# Shaping a nanobody against a DUF1353 protein

The target was a DUF1353 domain-containing protein from Hyphomicrobiales.

Target sequence: MRHNAFSDQIRLSRRFAGRFITNVIALAVATAAGCTSIDYQKLTTGEISGSLFVMWVGEGNNSGDGSFLFVPDPHDPLIFHRADPAAPGSTIKPGLMYTDGGSIPKIAQVFKGLSPWGYAPAYMIHDWIFIAHHCIVDGSTEKRFDQVRGIGFDDSAAILGEAIKALIATHQVAPNDVAPTAITAAVGSAVAKNLWDEKGACKSLQVSAKDIASAEAAIPGSTSKAQNLRTFQIPEAVTPSIRAVKPAKIIARLSF

Starting nanobody (VHH), numbered sequentially along the chain: EVQLVESGGGLVQPGGSLRLSCAASGFTLIRYISSWVRQAPGKGLEWIGRIGLSGRTRYNPSLKSLVTISRDNSKNTLYLQMNSLRAEDTATYYCATEPVIQFVGDPDYWGQGTTVTVSS

Here is the predicted structure of the unmutated complex.
Amino acid sequence: MRHNAFSDQIRLSRRFAGRFITNVIALAVATAAGCTSIDYQKLTTGEISGSLFVMWVGEGNNSGDGSFLFVPDPHDPLIFHRADPAAPGSTIKPGLMYTDGGSIPKIAQVFKGLSPWGYAPAYMIHDWIFIAHHCIVDGSTEKRFDQVRGIGFDDSAAILGEAIKALIATHQVAPNDVAPTAITAAVGSAVAKNLWDEKGACKSLQVSAKDIASAEAAIPGSTSKAQNLRTFQIPEAVTPSIRAVKPAKIIARLSF
Amino acid sequence: EVQLVESGGGLVQPGGSLRLSCAASGFTLIRYISSWVRQAPGKGLEWIGRIGLSGRTRYNPSLKSLVTISRDNSKNTLYLQMNSLRAEDTATYYCATEPVIQFVGDPDYWGQGTTVTVSS
Repeated sequence: MRHNAFSDQIRLSRRFAGRFITNVIALAVATAAGCTSIDYQKLTTGEISGSLFVMWVGEGNNSGDGSFLFVPDPHDPLIFHRADPAAPGSTIKPGLMYTDGGSIPKIAQVFKGLSPWGYAPAYMIHDWIFIAHHCIVDGSTEKRFDQVRGIGFDDSAAILGEAIKALIATHQVAPNDVAPTAITAAVGSAVAKNLWDEKGACKSLQVSAKDIASAEAAIPGSTSKAQNLRTFQIPEAVTPSIRAVKPAKIIARLSF
Repeated sequence: EVQLVESGGGLVQPGGSLRLSCAASGFTLIRYISSWVRQAPGKGLEWIGRIGLSGRTRYNPSLKSLVTISRDNSKNTLYLQMNSLRAEDTATYYCATEPVIQFVGDPDYWGQGTTVTVSS
């Protein structure tokens, strides 16, 4: 089967939660006179470890839109460490989240000799900080957001730069001072600050219960670290088995 | 040609220590995630642990206190240090590598294995 519906689903979901960092960067670059206090050159080098899956959750019952998920490996979850263990957000453990289609076409292009992932792991860490921040601001007490509670806007931009330096240090991207400086300035811009300050954004950023079940069906235990999903243990006598849920399609595994 | 060659196996007494080596050729280990796996006679494969791109390690919880994985990038060599060896550690030990991005159906690279026998 062709992937035409695949790319159409990506375009239709561009306002979806998983496109957060991509939209911020695209807007800020177009207006980028950088008003950030963050100096990329002076940022410390962070460390990325662990693994995640990229999953296609396909069309559900009621949506013409498919989405991609970043799903941490339940046995070796992706973790970001800041160099200073006393810094706010010294350890960031991203949860299950939607991602936009920008990274997925690049994955498909690996067979054509193009690197699909560039800075995408750093974007994922930054997007998680924004998702968690919005949920905290909206009153969430869920423990999966705890590592973000002390992170301010300037730290969110710094962590993106620290994660890019981690990718450079592990030879995942070529050394570059120009693009990371512009990206860090964009996520520290007034546009990004306005998005950071939005209230009521948490609900629309959450992965749907249907897509969570699809990820769990594809990789059992993959959603247990997203908290409250362990309460999703349905009595067998009352409801159909999880086998009635369409499993997400695993596209790739990324490891650090 | 891509190769992983384990060495350092042999006979060791209970309570002893042993360091296994895995020499890589045809590719650079620092760009791959590397693992140690073992198979006791008549048993399935048992994951021992891994070393990531940054050098951070993770271990099978049941073996964590007994093993250490390290990598010497200048020698393109992976190591497994094993301490306080017991008879149940008798196995063939394999090193394996996987790429940073792994699509469904992509191969892992495995060595031929080296045999460790723990016997009094």

All structures and changes in binding described here were predicted by computation, not measured.

## Round 1: I33V

The mutation I33V shortened a CDR1 side chain that rested against target S255 and F256. Against the target, the variant was predicted to perform better than the parent sequence, and it became the new parent.

Valine kept the same partners while remaining hydrophobic and β-branched. The smaller side chain may have fitted more comfortably, although the contacts alone did not explain the gain.

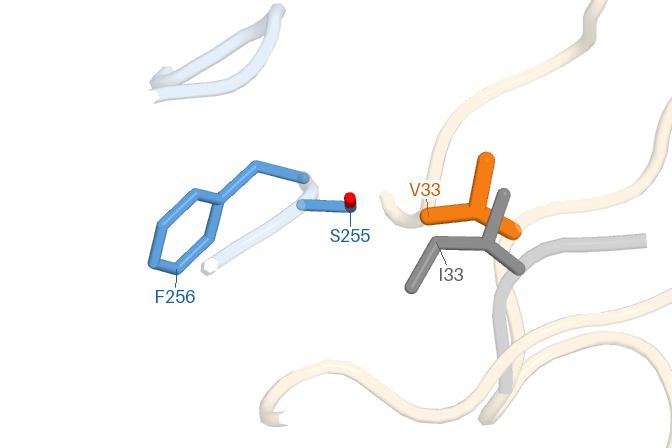
I33V beside target S255 and F256, with the old side chain in gray, the new one in orange and target residues in blue. Throughout, dashed lines are the polar contacts of just the one model drawn; some don't hold up in repeat predictions, and the text doesn't count them.

## Round 2: F103L

In CDR3, F103L replaced an aromatic ring that lay against target A252. The mutation was neutral for predicted binding and was not retained.

Leucine only grazed target I251 and A252. Close packing of the ring against this strand therefore seemed to contribute little.

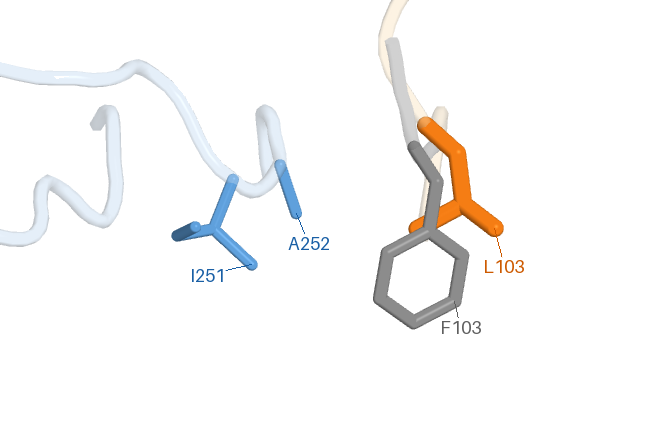
F103L with target I251 and A252.

## Round 3: R31S

R31S removed a long, positively charged CDR1 side chain that, in the parent sequence, merely brushed target H171. The prediction classed it as affinity-neutral, and arginine stayed.

Serine made no lasting contact with the target. The arginine contact had probably been too marginal for its loss to matter.

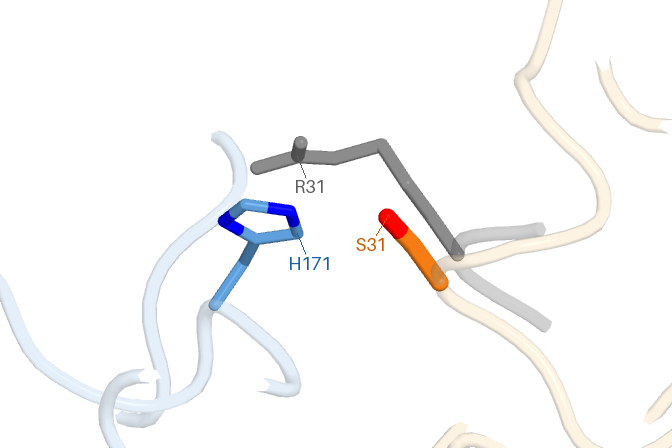
R31S with target H171.

## Round 4: E98R

E98R reversed the charge of a CDR3 residue that formed a salt bridge with target R253 and leaned on target S255. When it was applied, predicted binding went up, and the mutation was carried forward.

The new arginine hydrogen-bonded to target S51 and S255 and lay against R253 and S255. Arginine has both a long reach and a hydrogen-bond-donating tip suited to serine oxygens. These interactions apparently outweighed the lost salt bridge and the nearby positive charge of target R253.

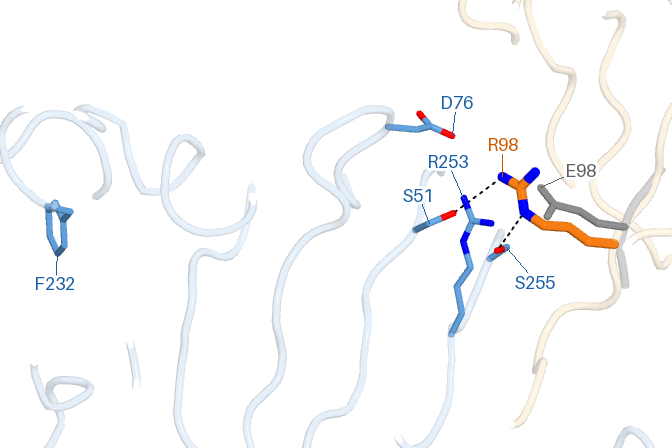
E98R among target S51, D76, F232, R253 and S255.

## Round 5: Q102W

Q102W placed a bulky indole at a CDR3 position whose backbone was hydrogen-bonded to that of target R253. The modelled grip on the target loosened greatly, and the parent sequence was kept.

The backbone bond survived, and binder V104 gained a similar one to target I251, while binder R98 lost its packing against target S255. These modest shifts did not account for so large a loss. Tryptophan may have been difficult to accommodate where the backbones ran so close together.

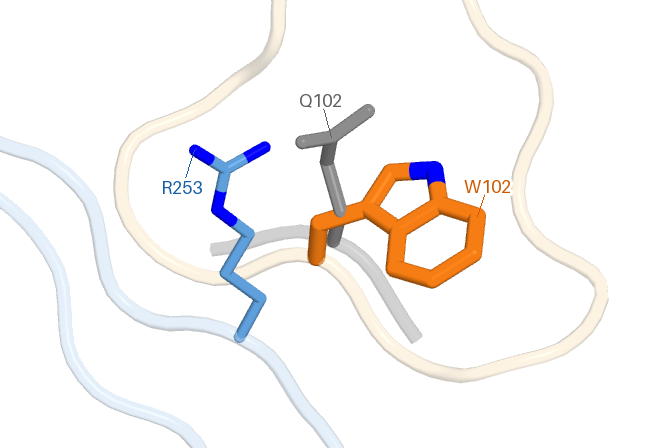
Q102W with target R253.

## Round 6: S54G/R56G/Q102L

S54G/R56G/Q102L altered both CDR2 and CDR3. Binder S54 had touched and hydrogen-bonded to target E47, while binder R56 had formed a salt bridge with that glutamate and rested on target H81. Binder Q102 had supplied the backbone bond to target R253. The variant was predicted to perform far worse than the parent sequence and was set aside.

It could not be placed reliably on the target, so its contacts were unknown. The glycines removed the side chains that engaged target E47 and may have made CDR2 more flexible, but the leucine could also have been responsible.

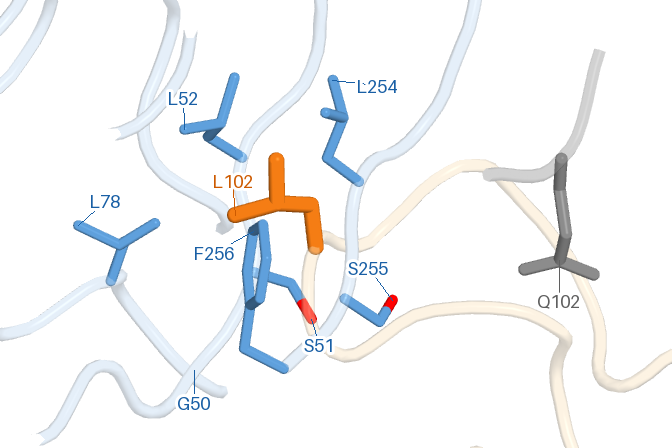
Q102L, with the variant laid onto the parent's pose, among target residues including S51, L52, L78, L254 and F256.

## Round 7: V100P

V100P changed a CDR3 residue that touched target Q172 and F256 and shared a backbone hydrogen bond with target S255. The mutation was favorable for predicted binding and entered the parent sequence.

Proline gave up the contact with target F256 but kept the others, and neighboring binder I101 gained a contact with target S115. Proline lacks an amide hydrogen, yet its carbonyl can still accept a hydrogen bond. Its ring plausibly held the loop nearer the bound shape, lowering the cost of ordering it.

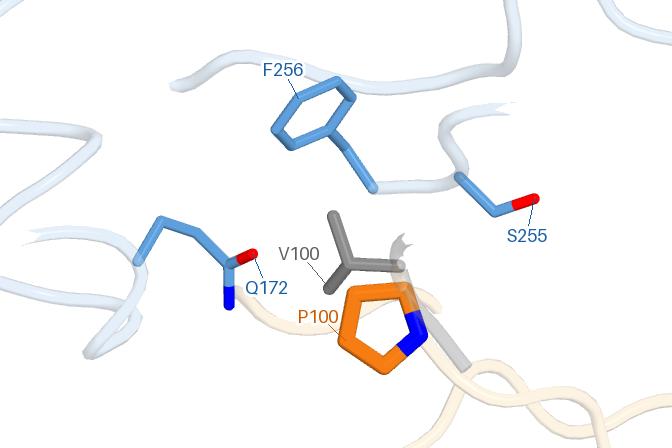
V100P with target Q172, S255 and F256.

## Round 8: R58K

R58K exchanged one positive residue for another in CDR2. The arginine had formed a salt bridge with target D76, hydrogen-bonded to target S49 and the backbones of S49 and P77, and nestled against target S49, D76 and I79. The mutation was computed to be affinity-neutral and was not adopted.

Lysine kept only the salt bridge and added a hydrogen bond to the backbone of target H75. Binder R56 gained a hydrogen bond to target H81. Meanwhile, binder R50 lost its packing against target D76 and its bond to the backbone of F256, and binder I101 left target S115. The preserved charge pair and new bonds perhaps offset the losses.

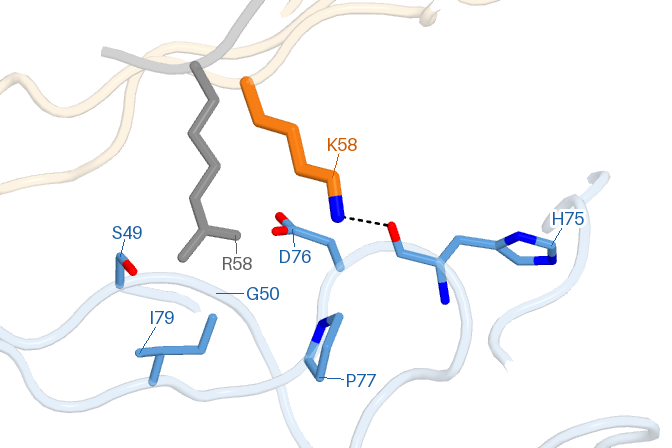
R58K among target S49, H75, D76, P77 and I79.

## Round 9: V104A

V104A trimmed a CDR3 side chain that only skimmed target I250 and I251. With the mutation applied, predicted binding stayed flat, and the parent sequence stood.

Alanine made the same glancing contacts, suggesting that the extra bulk of valine had added little.

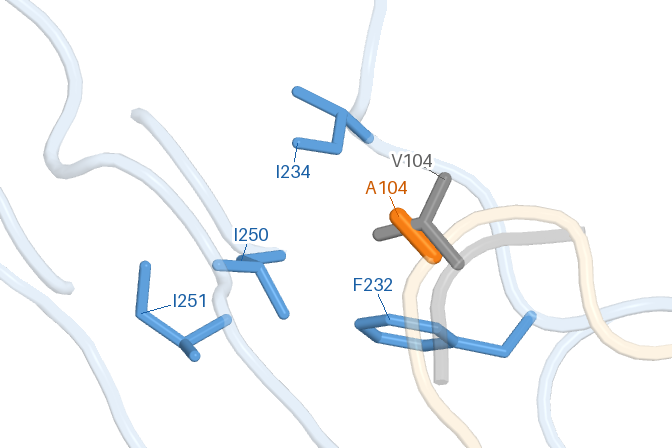
V104A near target F232, I234, I250 and I251.

## Round 10: F103L

F103L returned in the updated parent sequence, where the phenylalanine lay against target W117 as well as A252. The modelled grip neither tightened nor loosened appreciably, so phenylalanine remained.

Leucine settled against target A108 instead. Together with round 2, this suggested that the position accepted either an aromatic or an aliphatic hydrophobic group. Binder R56 also gained a hydrogen bond to target H81, with no evident net benefit.

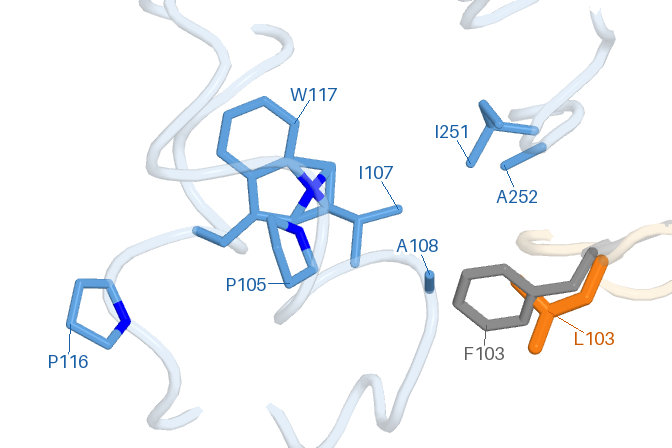
F103L among target residues including A108, W117 and A252.

## Round 11: L53I/R58F/P100S

L53I/R58F/P100S touched separate parts of the interface. Binder L53, in CDR2, had rested against target T170, Q172 and F256. Binder R58 had held the polar network around target S49 and D76, and binder P100 had contacted target Q172 and the backbone of S255. The variant performed far worse than the parent sequence in the prediction and was discarded.

Isoleucine kept target T170 and F256 but lost Q172, and phenylalanine found no stable partner. Serine retained the backbone bond and hydrogen-bonded to target Q172. Elsewhere, binder R31 gained a bond to the backbone of target H171, and binder V104 closed against target I251. Losing the salt bridge at position 58 was a plausible cause, as was losing proline's rigidity, but none of these mutations was tested alone.

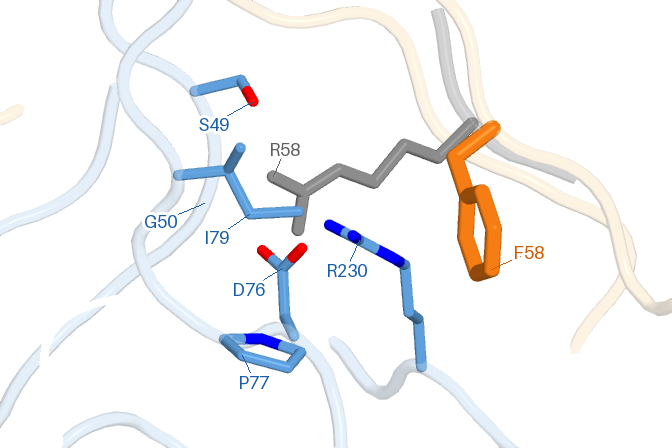
R58F among target residues including S49, D76, P77 and I79.

## Round 12: Y32H/R58K/V104A

Y32H/R58K/V104A joined two earlier mutations to a new one in CDR1. Binder Y32 had no persistent target contact, binder R58 engaged target S49, D76, P77 and I79, and binder V104 brushed target I250 and I251. The combination was favorable for predicted binding, and all three mutations were carried forward.

Histidine likewise made no lasting contact. Lysine again paired with target D76 and bonded to the backbone of H75, while binder R50 again lost its packing against target D76 and its bond to F256. Alanine now formed a backbone hydrogen bond with target I251, extending the pairing of CDR3 with that strand.

Since R58K and V104A had each been neutral in this same parent, the gain presumably came from an indirect effect of Y32H or from cooperation among the mutations.

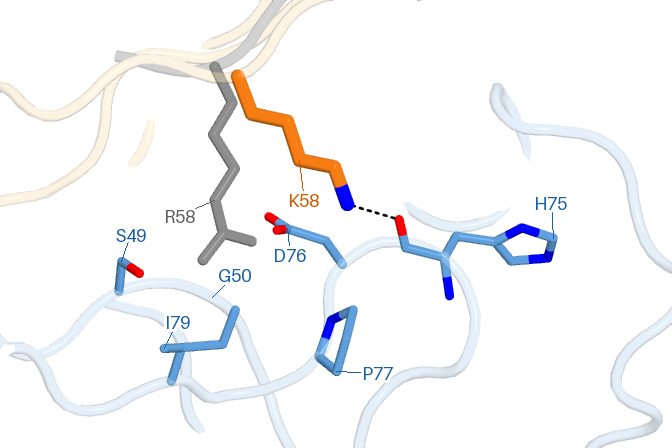
R58K with target S49, G50, H75, D76, P77 and I79.

## Round 13: R98H

R98H replaced the CDR3 arginine that hydrogen-bonded to target S51 and S255 and lay against R253 and S255. The prediction classed it as strongly affinity-reducing, and arginine was kept.

Histidine made only faint contact with target R253 and S255, and the hydrogen bonds disappeared. Like the original glutamate, it was shorter than arginine and did not bond to the serines, suggesting that reach and hydrogen-bond donation mattered more here than avoiding like charges.

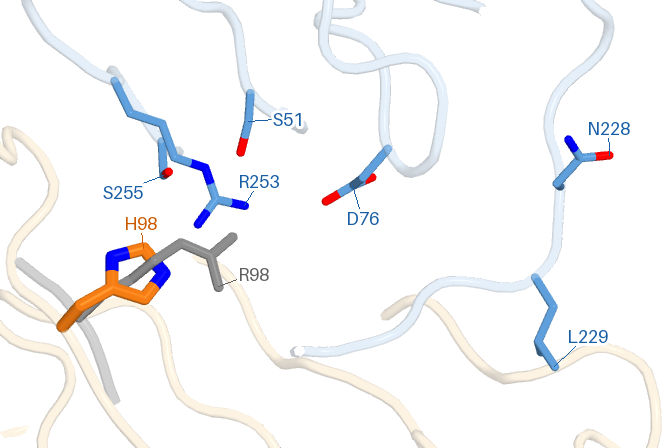
R98H among target residues including S51, D76, R253 and S255.

## Round 14: R50H/Q102T/D108L

R50H/Q102T/D108L replaced a CDR2 arginine salt-bridged to target D76, the CDR3 glutamine backbone-bonded to target R253, and a CDR3 aspartate that grazed that same arginine. When these mutations were applied, predicted binding went down sharply, and the parent sequence was retained.

No dependable bound arrangement emerged. Shorter, largely uncharged histidine would probably have weakened the pairing with target D76, and β-branched threonine might have disturbed CDR3, but the individual effects could not be separated.

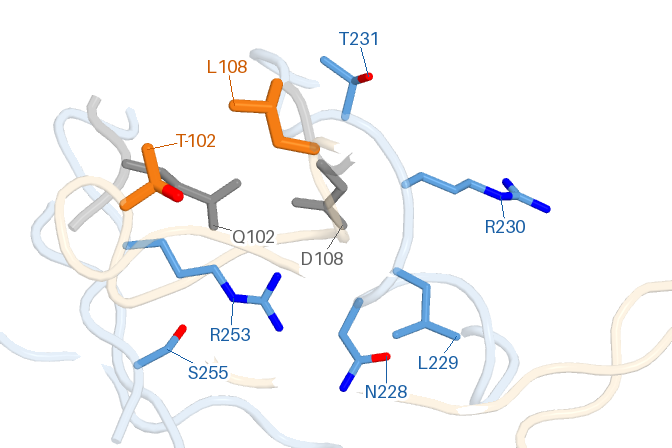
Q102T/D108L, with the variant laid onto the parent's pose, near target residues including L229, R253 and S255.

## The resulting design

The best design came from round 12. It carried Y32H/I33V/R58K/E98R/V100P/V104A and was predicted to bind far better than the starting nanobody, with a confidently modelled interface.

Final sequence: EVQLVESGGGLVQPGGSLRLSCAASGFTLIRHVSSWVRQAPGKGLEWIGRIGLSGRTKYNPSLKSLVTISRDNSKNTLYLQMNSLRAEDTATYYCATRPPIQFAGDPDYWGQGTTVTVSS

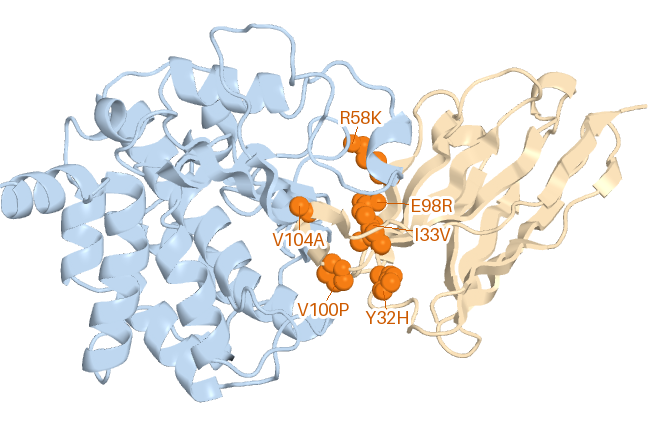
The whole final complex, with the target in pale blue, the binder in pale orange and side chains that differ from the start as orange spheres.

## What this target wants from a binder

The predictions favored a CDR3 running along the target's last strand, with the backbones of binder P100, Q102 and A104 bonded to target S255, R253 and I251. They preferred a long hydrogen-bond donor, arginine, at binder position 98, rigid proline at 100 and glutamine at 102. Hydrophobic binder I101 and F103 met target W117, although leucine served about equally well at 103.

In CDR2, the favored design offered positive charges at 50 and 58 to target D76, serine and arginine at 54 and 56 to target E47, and leucine at 53 to target T170, Q172 and F256. In CDR1, compact valine was preferred at 33, whereas arginine at 31 was dispensable. H32, K58 and A104 were supported as improvements only in combination.

The predictions argued directly against histidine at 98 and tryptophan at 102. Removing the side chains that engaged target E47 or D76 also appeared risky, although those changes were seen only alongside other mutations.